# Side-chain substitutions in a minibinder against NreC

A lone arginine on a target loop marked one edge of the binding site, which was otherwise mostly helical, with leucines flanked by polar and charged residues. The target was oxygen regulatory protein NreC from Planctomycetota, possibly a single domain of it.

Target sequence: MRIVIASEESTTRAAIGMLIAAQPDFELAGEVADITDLLLTVKTERPDLVVLDWDVLGKRIDTLQALLELFDAPPLIIALSVHEEARAAAFDSGVAGFAYKGAPPSQLLETIREAQRAR

Starting binder, 72 residues: SKEEEIDKFLEEMKEEYGLSEEQMKQLKKILSKYFDIFSEEQREDFVRIFVKFRNLSDEKAYKKFLKKLGKQ

Predicted structure:
């Protein structure tokens, strides 16, 4: 599975990048800080899934989802947030999963694998 | 009608951003799903990000072409 990380927070990108790179079944296909670079990376790298930092990019999710319709096979989106209360809004926006930043790393990994299996 | 509202909005955006007819078709197709969901600000934000994405996509291709020329 080829995964891109989208977050303006460099520490978050680095931590999630290391976690994904350690998994034999995952490939880190890119790291981006904003929606425009995400779209460029989707065009060039054709990732299967995006881990989206909801705390910085969630307010742009409707715009991102609309722009992802430019692509025939848009990636799945996993929302990542320090706010558990964001879960309902994230799913209403069409994300494939949600993970709490305060949870153990295994929660994000299982969320990604569950989204992959539901495809 | 909704179609007429979308067309009017896109004509305004065409003048502001210099959109091609193909870009107008792409934006209209997407906006038929999202126009009523978006606020007025979100509609403009959507077009602005679309244009930025397209310009940067073209710029990367152009920079790659220039790099090839510089290696002559």
């Amino acid at each position: 599975m080829r995964i891109v990380i989208a977050s303006e927070e460099s520490t978050t990108r680095a931590a999630i990048g290391m976690l994904i790179a350690a998994q034999p079944d995952f490939e880190l296909a890119g790291e981006v800080a904003d929606i425009t670079d995400l779209l460029l990376t989707v065009k060039t790298e054709r990732p299967d899934l995006v881990v989206l930092d909801w705390d910085v990019l969630g307010k742009r999710i409707d715009t991102l989802q609309a722009l992802l319709e430019l692509f025939d096979a848009p990636p799945l989106i996993i929302a990542l947030s320090v706010h558990e209360e964001a879960r309902a809004a994230a799913f209403d926006s069409g994300v494939a999963g949600f993970a709490y930043k305060g949870a153990p790393p295994s929660q994000l990994l299982e969320t990604i694998r569950e989204a992959q299996r539901a495809r | 009608s909704k179609e007429e509202e979308i067309d009017k909005f896109l004509e305004e955006m065409k003048e502001e951003y210099g959109l091609s007819e193909e870009q107008m078709k792409q934006l209209k197709k997407i906006l038929s799903k999202y126009f009523d969901i978006f606020s007025e600000e979100q509609r403009e934000d959507f077009v602005r990000i679309f244009v930025k994405f397209r310009n940067l996509s073209d710029e990367k291709a152009y920079k790659k072409f220039l790099k090839k020329l510089g290696k002559q």

All structures and binding outcomes here came from computation, and none was measured. Each variant was made from the current lead, meaning the best design up to that point, and every substitution was in the binder.

## 1. Leu56 to Pro

Leu56, in helix 3 of the starting binder, rested against target Thr36 and Leu40. The predicted verdict on proline was reduced binding. The variant could not be placed reliably on the target, perhaps because proline, which lacks a backbone amide hydrogen, disturbed the helix.

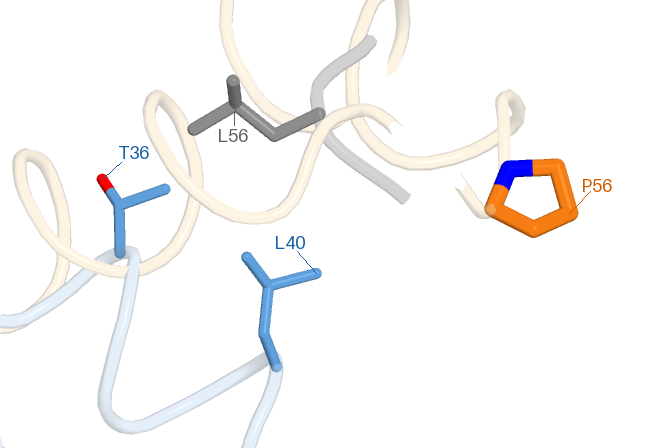
Leu56 to Pro overlaid on the earlier pose, with the old side chain gray, the new one orange and target Thr36 and Leu40 blue. Dashes in these pictures mark polar contacts in a single prediction; only those that persist from model to model count as bonds in the text.

## 2. Gln42 to Gly and Lys71 to Arg

Gln42 in helix 3 grazed target Asp62 and Thr63, while Lys71, in a loop, made no lasting target contact. Once both substitutions were made, the binder was predicted to grip far more tightly, and this variant became the current lead.

Neither new residue held a steady contact, but binder Tyr34 now reached target Gln65, and binder Ile37 met target Asp62. Removing the glutamine side chain may have let helix 2 settle closer, although neither substitution was tested alone.

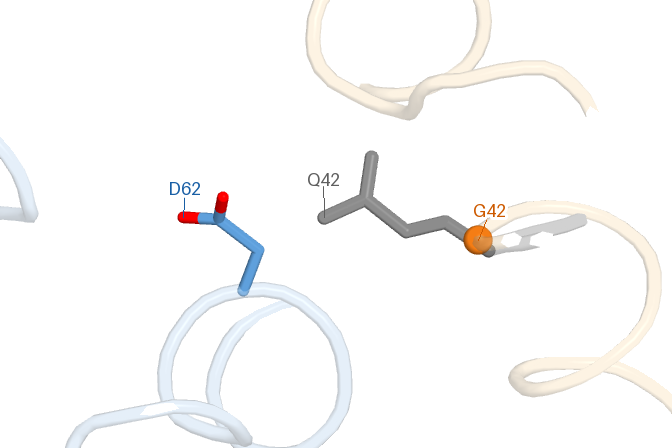
Gln42 to Gly, shown with target Asp62.

## 3. Phe50 to Leu and Leu56 to Glu

In helix 3, Phe50 lay against target Leu67 and Leu70, and Leu56 against target Leu40. For modelled binding, the pair was very harmful. No dependable bound arrangement emerged. Shrinking one hydrophobic side chain and putting a charge beside a target leucine could each have contributed.

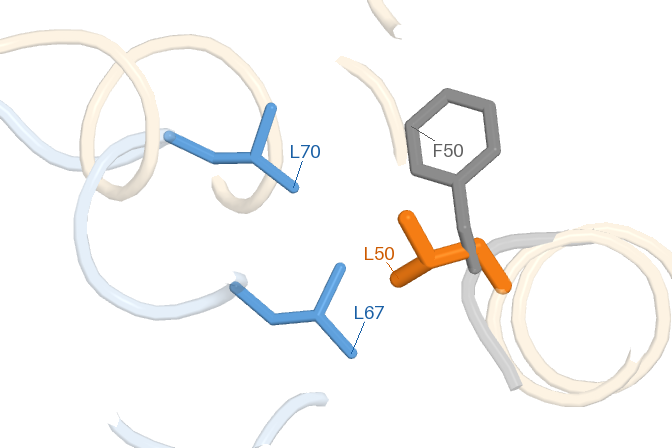
Phe50 to Leu overlaid on the earlier pose, with target Leu67 and Leu70.

## 4. Phe38 to Lys

Phe38, in the loop between helices 2 and 3, touched target Asp62, Thr63 and Ala66. Lysine greatly weakened predicted affinity and left the binder's position uncertain. Any attraction to Asp62 apparently failed to repay the loss of nonpolar packing.

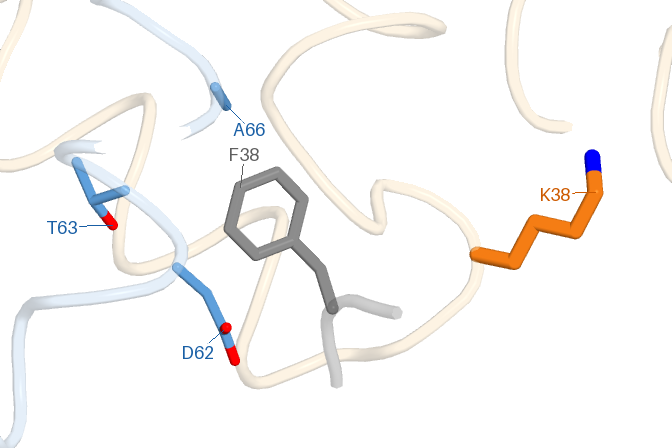
Phe38 to Lys overlaid on the earlier pose, with target Asp62, Thr63 and Ala66.

## 5. Tyr34 to Ala

Tyr34 in helix 2 spanned target Gln65, Ala66 and Glu69, and formed a hydrogen bond to the glutamate. For the alanine variant, expected affinity fell far below that of the current lead. The complex had no well-defined geometry, probably because a methyl group could not cover the surface that the ring had.

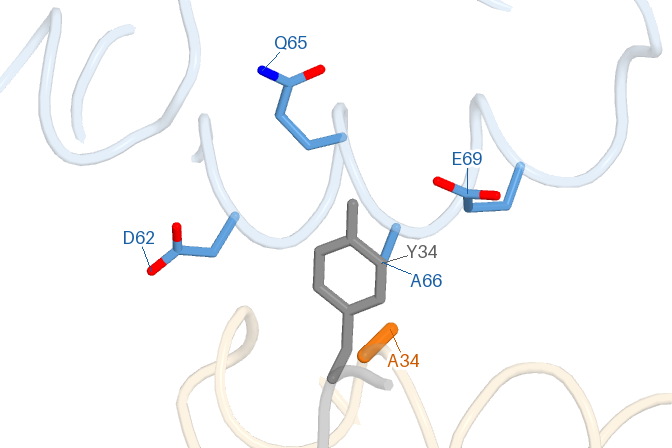
Tyr34 to Ala overlaid on the earlier pose, with target Asp62, Gln65, Ala66 and Glu69.

## 6. Ile30 to Met and Asp45 to Glu

Ile30 in helix 2 sat on target Ala66 and Leu70, and Asp45 in helix 3 formed a salt bridge with target Arg60. Much weaker binding was computed for the pair.

Glu45 kept the bridge, but Met30 retained only Leu70. Binder Phe38 also lost target Ala66, and binder Ile49 lost target Arg60. The longer side chains may have shifted the fit, though their effects could not be separated.

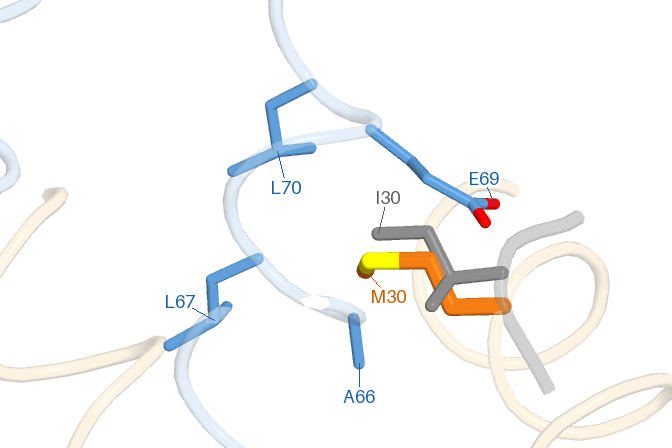
Ile30 to Met, shown with target Ala66, Leu67, Glu69 and Leu70.

## 7. Phe38 to Ala

The current lead still held its Phe38 ring against target Asp62, Thr63 and Ala66. The computed verdict on alanine was sharply reduced binding. No trustworthy placement was found, which suggested that this loop position needed more nonpolar bulk than alanine offered.

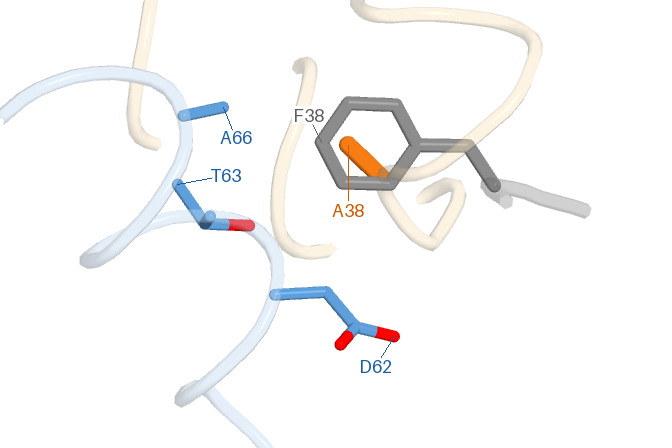
Phe38 to Ala, shown with target Asp62, Thr63 and Ala66.

## 8. Lys33 to Arg and Ile37 to Trp

In helix 2, Lys33 formed a salt bridge with target Glu69, and Ile37 leaned on target Asp62. With both replaced, the modelled binder gripped far more loosely than the current lead. Arg33 kept the bridge and Trp37 still touched Asp62, so the contacts did not explain the loss.

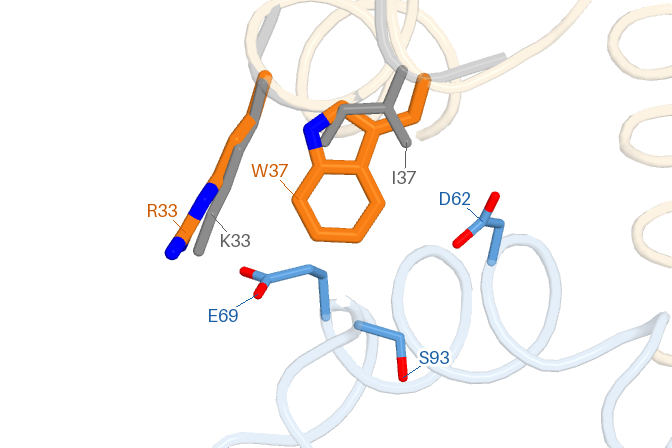
Ile37 to Trp and Lys33 to Arg, shown with target Asp62, Glu69 and Ser93.

## 9. Phe53 to Val

Phe53 in helix 3 nestled among target Leu39, Leu40 and Leu70. For predicted binding, valine was highly damaging.

Val53 kept Leu39 and Leu40 and picked up target Thr36, but no longer reached Leu70. Binder Asp45 gained a hydrogen bond to target Thr63, while binder Ile49 lost target Arg60. Valine was probably too short to link the two helical stretches of the site as the ring had, and the new contacts did not compensate.

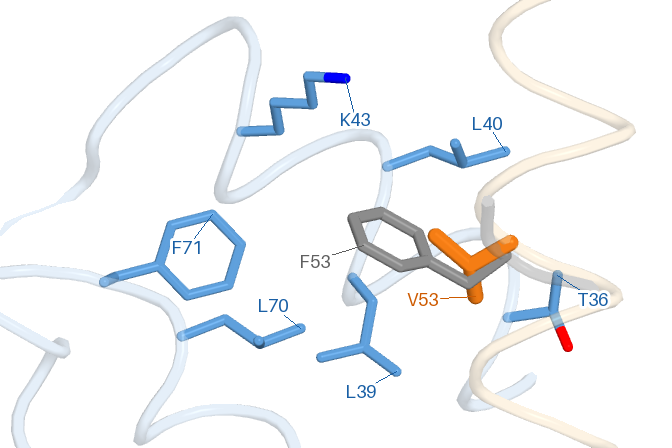
Phe53 to Val, shown with target Thr36, Leu39, Leu40, Lys43, Leu70 and Phe71.

## 10. Arg48 to Phe and Phe53 to Met

Arg48 in helix 3 stood near the like charge of target Arg60, and Phe53 contacted target Leu39, Leu40 and Leu70. The two substitutions severely weakened computed affinity, and the binder found no clear seat. Losing the ring at position 53 may have outweighed any relief of repulsion, but Phe48 could also have done harm.

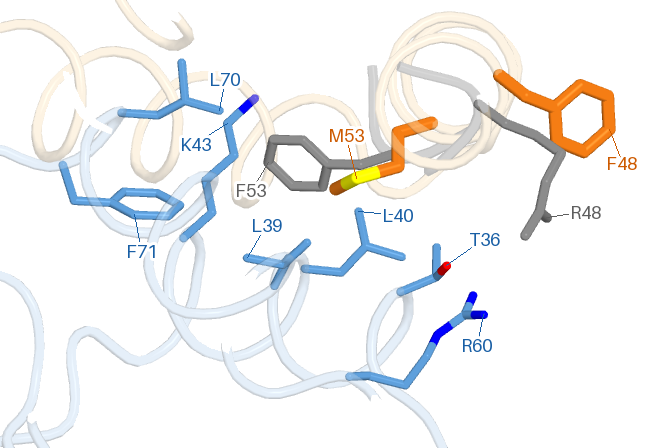
Phe53 to Met and Arg48 to Phe overlaid on the earlier pose, with target residues including Leu39, Leu40, Arg60 and Leu70.

## 11. Gln26 to Tyr and Lys33 to Asp

Gln26 in helix 2 touched target Leu70, while Lys33 paired with target Glu69. For this variant, predicted affinity dropped steeply relative to the current lead. Its bound position was unresolved. Aspartate would be expected to repel Glu69, though the tyrosine's share of the loss remained unknown.

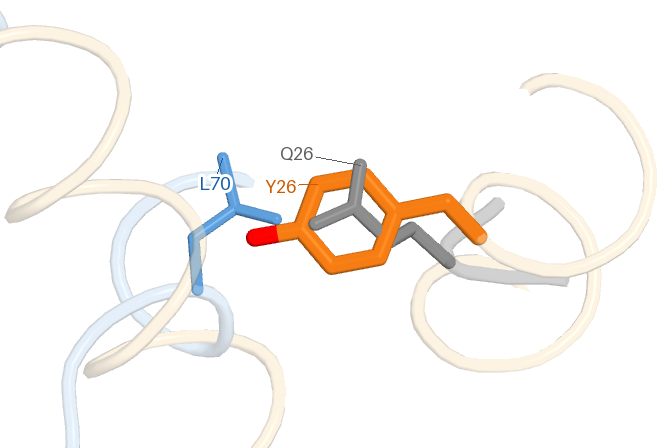
Gln26 to Tyr overlaid on the earlier pose, with target Leu70.

## 12. Ile49 to Leu and Lys52 to Val

In helix 3, Ile49 fitted against target Arg60, Thr63 and Leu67, and Lys52 against target Thr36. The computation gave far weaker binding. Leu49 only skimmed those target residues, and Val52 just brushed Thr36. Altered branching at one position and shorter reach at the other plausibly loosened the packing.

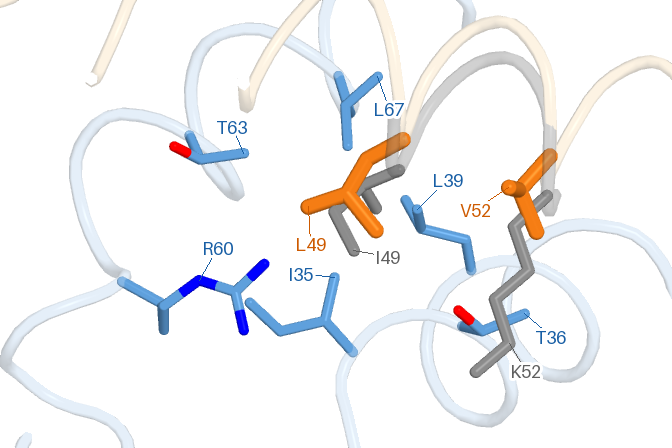
Ile49 to Leu and Lys52 to Val, shown with target Ile35, Thr36, Leu39, Arg60, Thr63 and Leu67.

## 13. Lys33 to Glu

Lys33, the salt-bridge partner of target Glu69, was here changed alone. The modelled verdict on glutamate was greatly reduced binding, with no reliable docking arrangement. The likely cause was that an attractive charge pair had become a repulsive one, which also fitted the earlier aspartate variant.

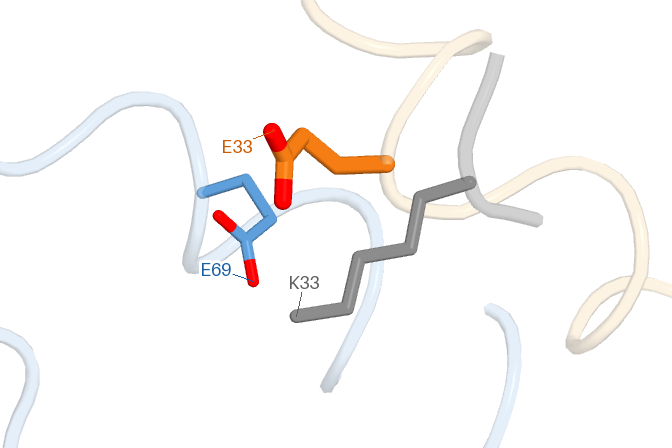
Lys33 to Glu overlaid on the earlier pose, with target Glu69.

## 14. Phe38 to Leu

From the binder's loop, Phe38 covered target Asp62, Thr63 and Ala66. Once leucine replaced it, the binder was predicted to hold the target far more tightly, and this variant became the current lead.

Leu38 kept Asp62 and Thr63 but gave up Ala66, and binder Phe53 gained target Phe71. Binder Ile49 lost target Arg60 and Thr63, and binder Phe50 lost target Leu67. The contacts alone did not explain the gain, though a smaller but still substantial nonpolar side chain may have let the binder seat better.

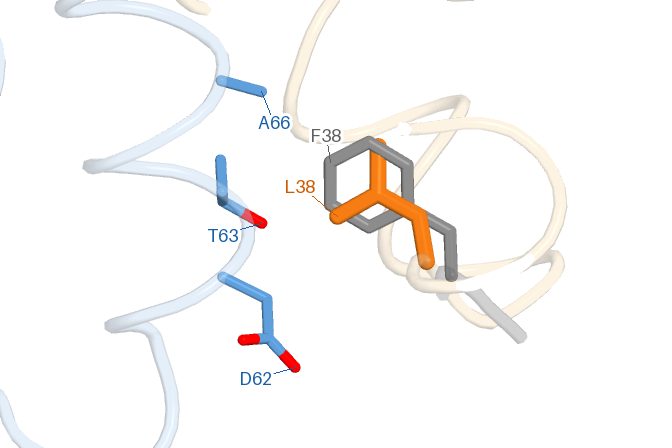
Phe38 to Leu, shown with target Asp62, Thr63 and Ala66.

## 15. Leu38 to Ile

The newly adopted Leu38 lay against target Asp62 and Thr63. For computed binding, its isomer was very harmful, and no convincing complex formed. Isoleucine branches closer to the backbone than leucine, so shape seemed to matter here as well as size and hydrophobicity.

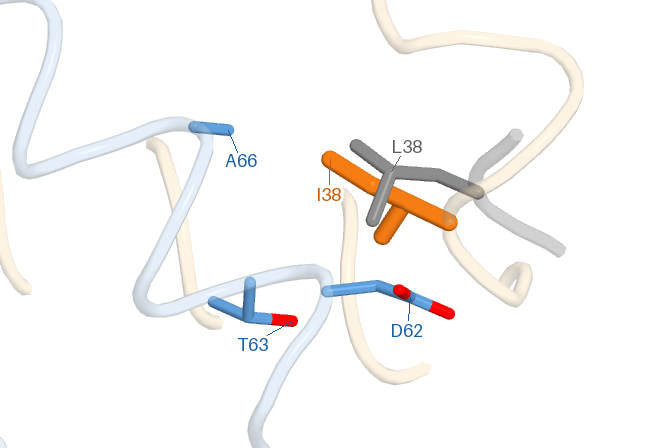
Leu38 to Ile overlaid on the earlier pose, with target Asp62, Thr63 and Ala66.

## 16. Tyr34 to Trp and Lys68 to Arg

Tyr34 lay across target Gln65, Ala66 and Glu69, while Lys68 in helix 3 had no persistent target contact. The pair left predicted affinity about as it was and was not carried forward.

Trp34 kept those partners, added target Asp62 and formed a hydrogen bond to Glu69, while Arg68 made no steady contact. Another large aromatic thus appeared acceptable at position 34, although its extra contacts brought no evident benefit.

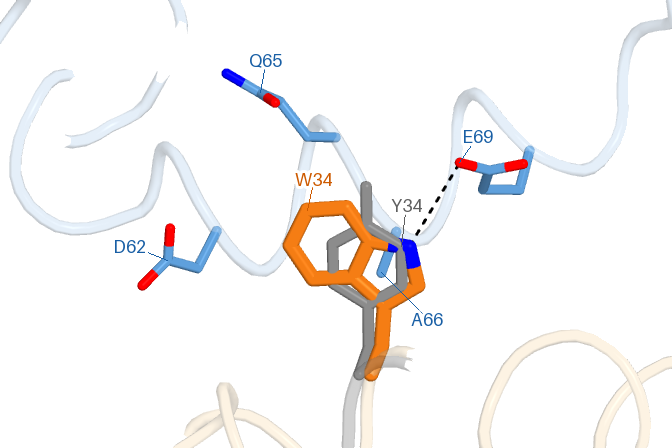
Tyr34 to Trp, shown with target Asp62, Gln65, Ala66 and Glu69.

## 17. Ile30 to Phe

In the current lead, Ile30 was tucked against target Ala66, Glu69 and Leu70. For the phenylalanine variant, expected affinity fell sharply, and the binder's placement became uncertain. The ring may have been too bulky for a spot that suited compact isoleucine, in keeping with the earlier methionine variant.

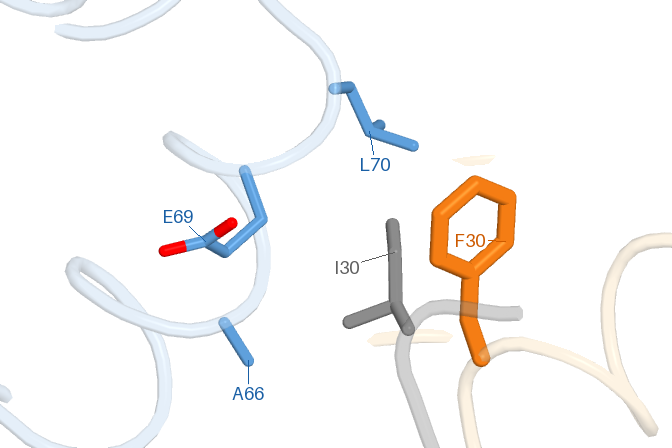
Ile30 to Phe overlaid on the earlier pose, with target Ala66, Glu69 and Leu70.

## The resulting design

The best design was variant 14, which carried Phe38 to Leu, Gln42 to Gly and Lys71 to Arg. It was predicted to bind far better than the starting binder, and its interface was modelled with confidence.

Final sequence: SKEEEIDKFLEEMKEEYGLSEEQMKQLKKILSKYFDILSEEGREDFVRIFVKFRNLSDEKAYKKFLKKLGRQ

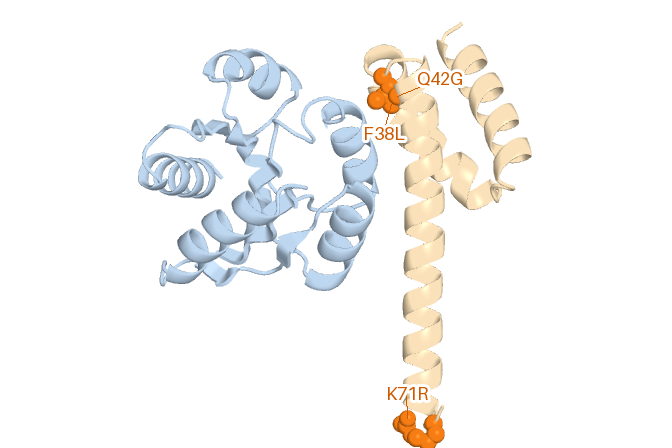
The whole final complex, with the target pale blue, the binder pale orange and the side chains that differ from the start as orange spheres.

## What the target wanted from a binder

The predictions favored a hydrophobic face on helix 3. Phe53 spanned target Leu39, Leu40, Lys43, Leu70 and Phe71, supported by Ile49 on target Ile35 and Leu67, Phe50 on target Leu70, and Leu56 on target Leu40. On helix 2, they favored compact Ile30 and a large aromatic at position 34, both over target Ala66 and Glu69. At loop position 38, facing target Asp62 and Thr63, leucine was the best residue tried. Gly42 and Arg71 were supported only as a pair.

The favored design also matched charges, with Lys33 opposite target Glu69 and Asp45 opposite target Arg60, although the need for the latter charge was never tested.

The predictions argued against an acid at binder position 33, proline at 56, phenylalanine at 30, lysine or isoleucine at 38, and small side chains at 34, 38 or 53. Even conservative substitutions could be costly, and side-chain shape appeared to matter more than added contacts.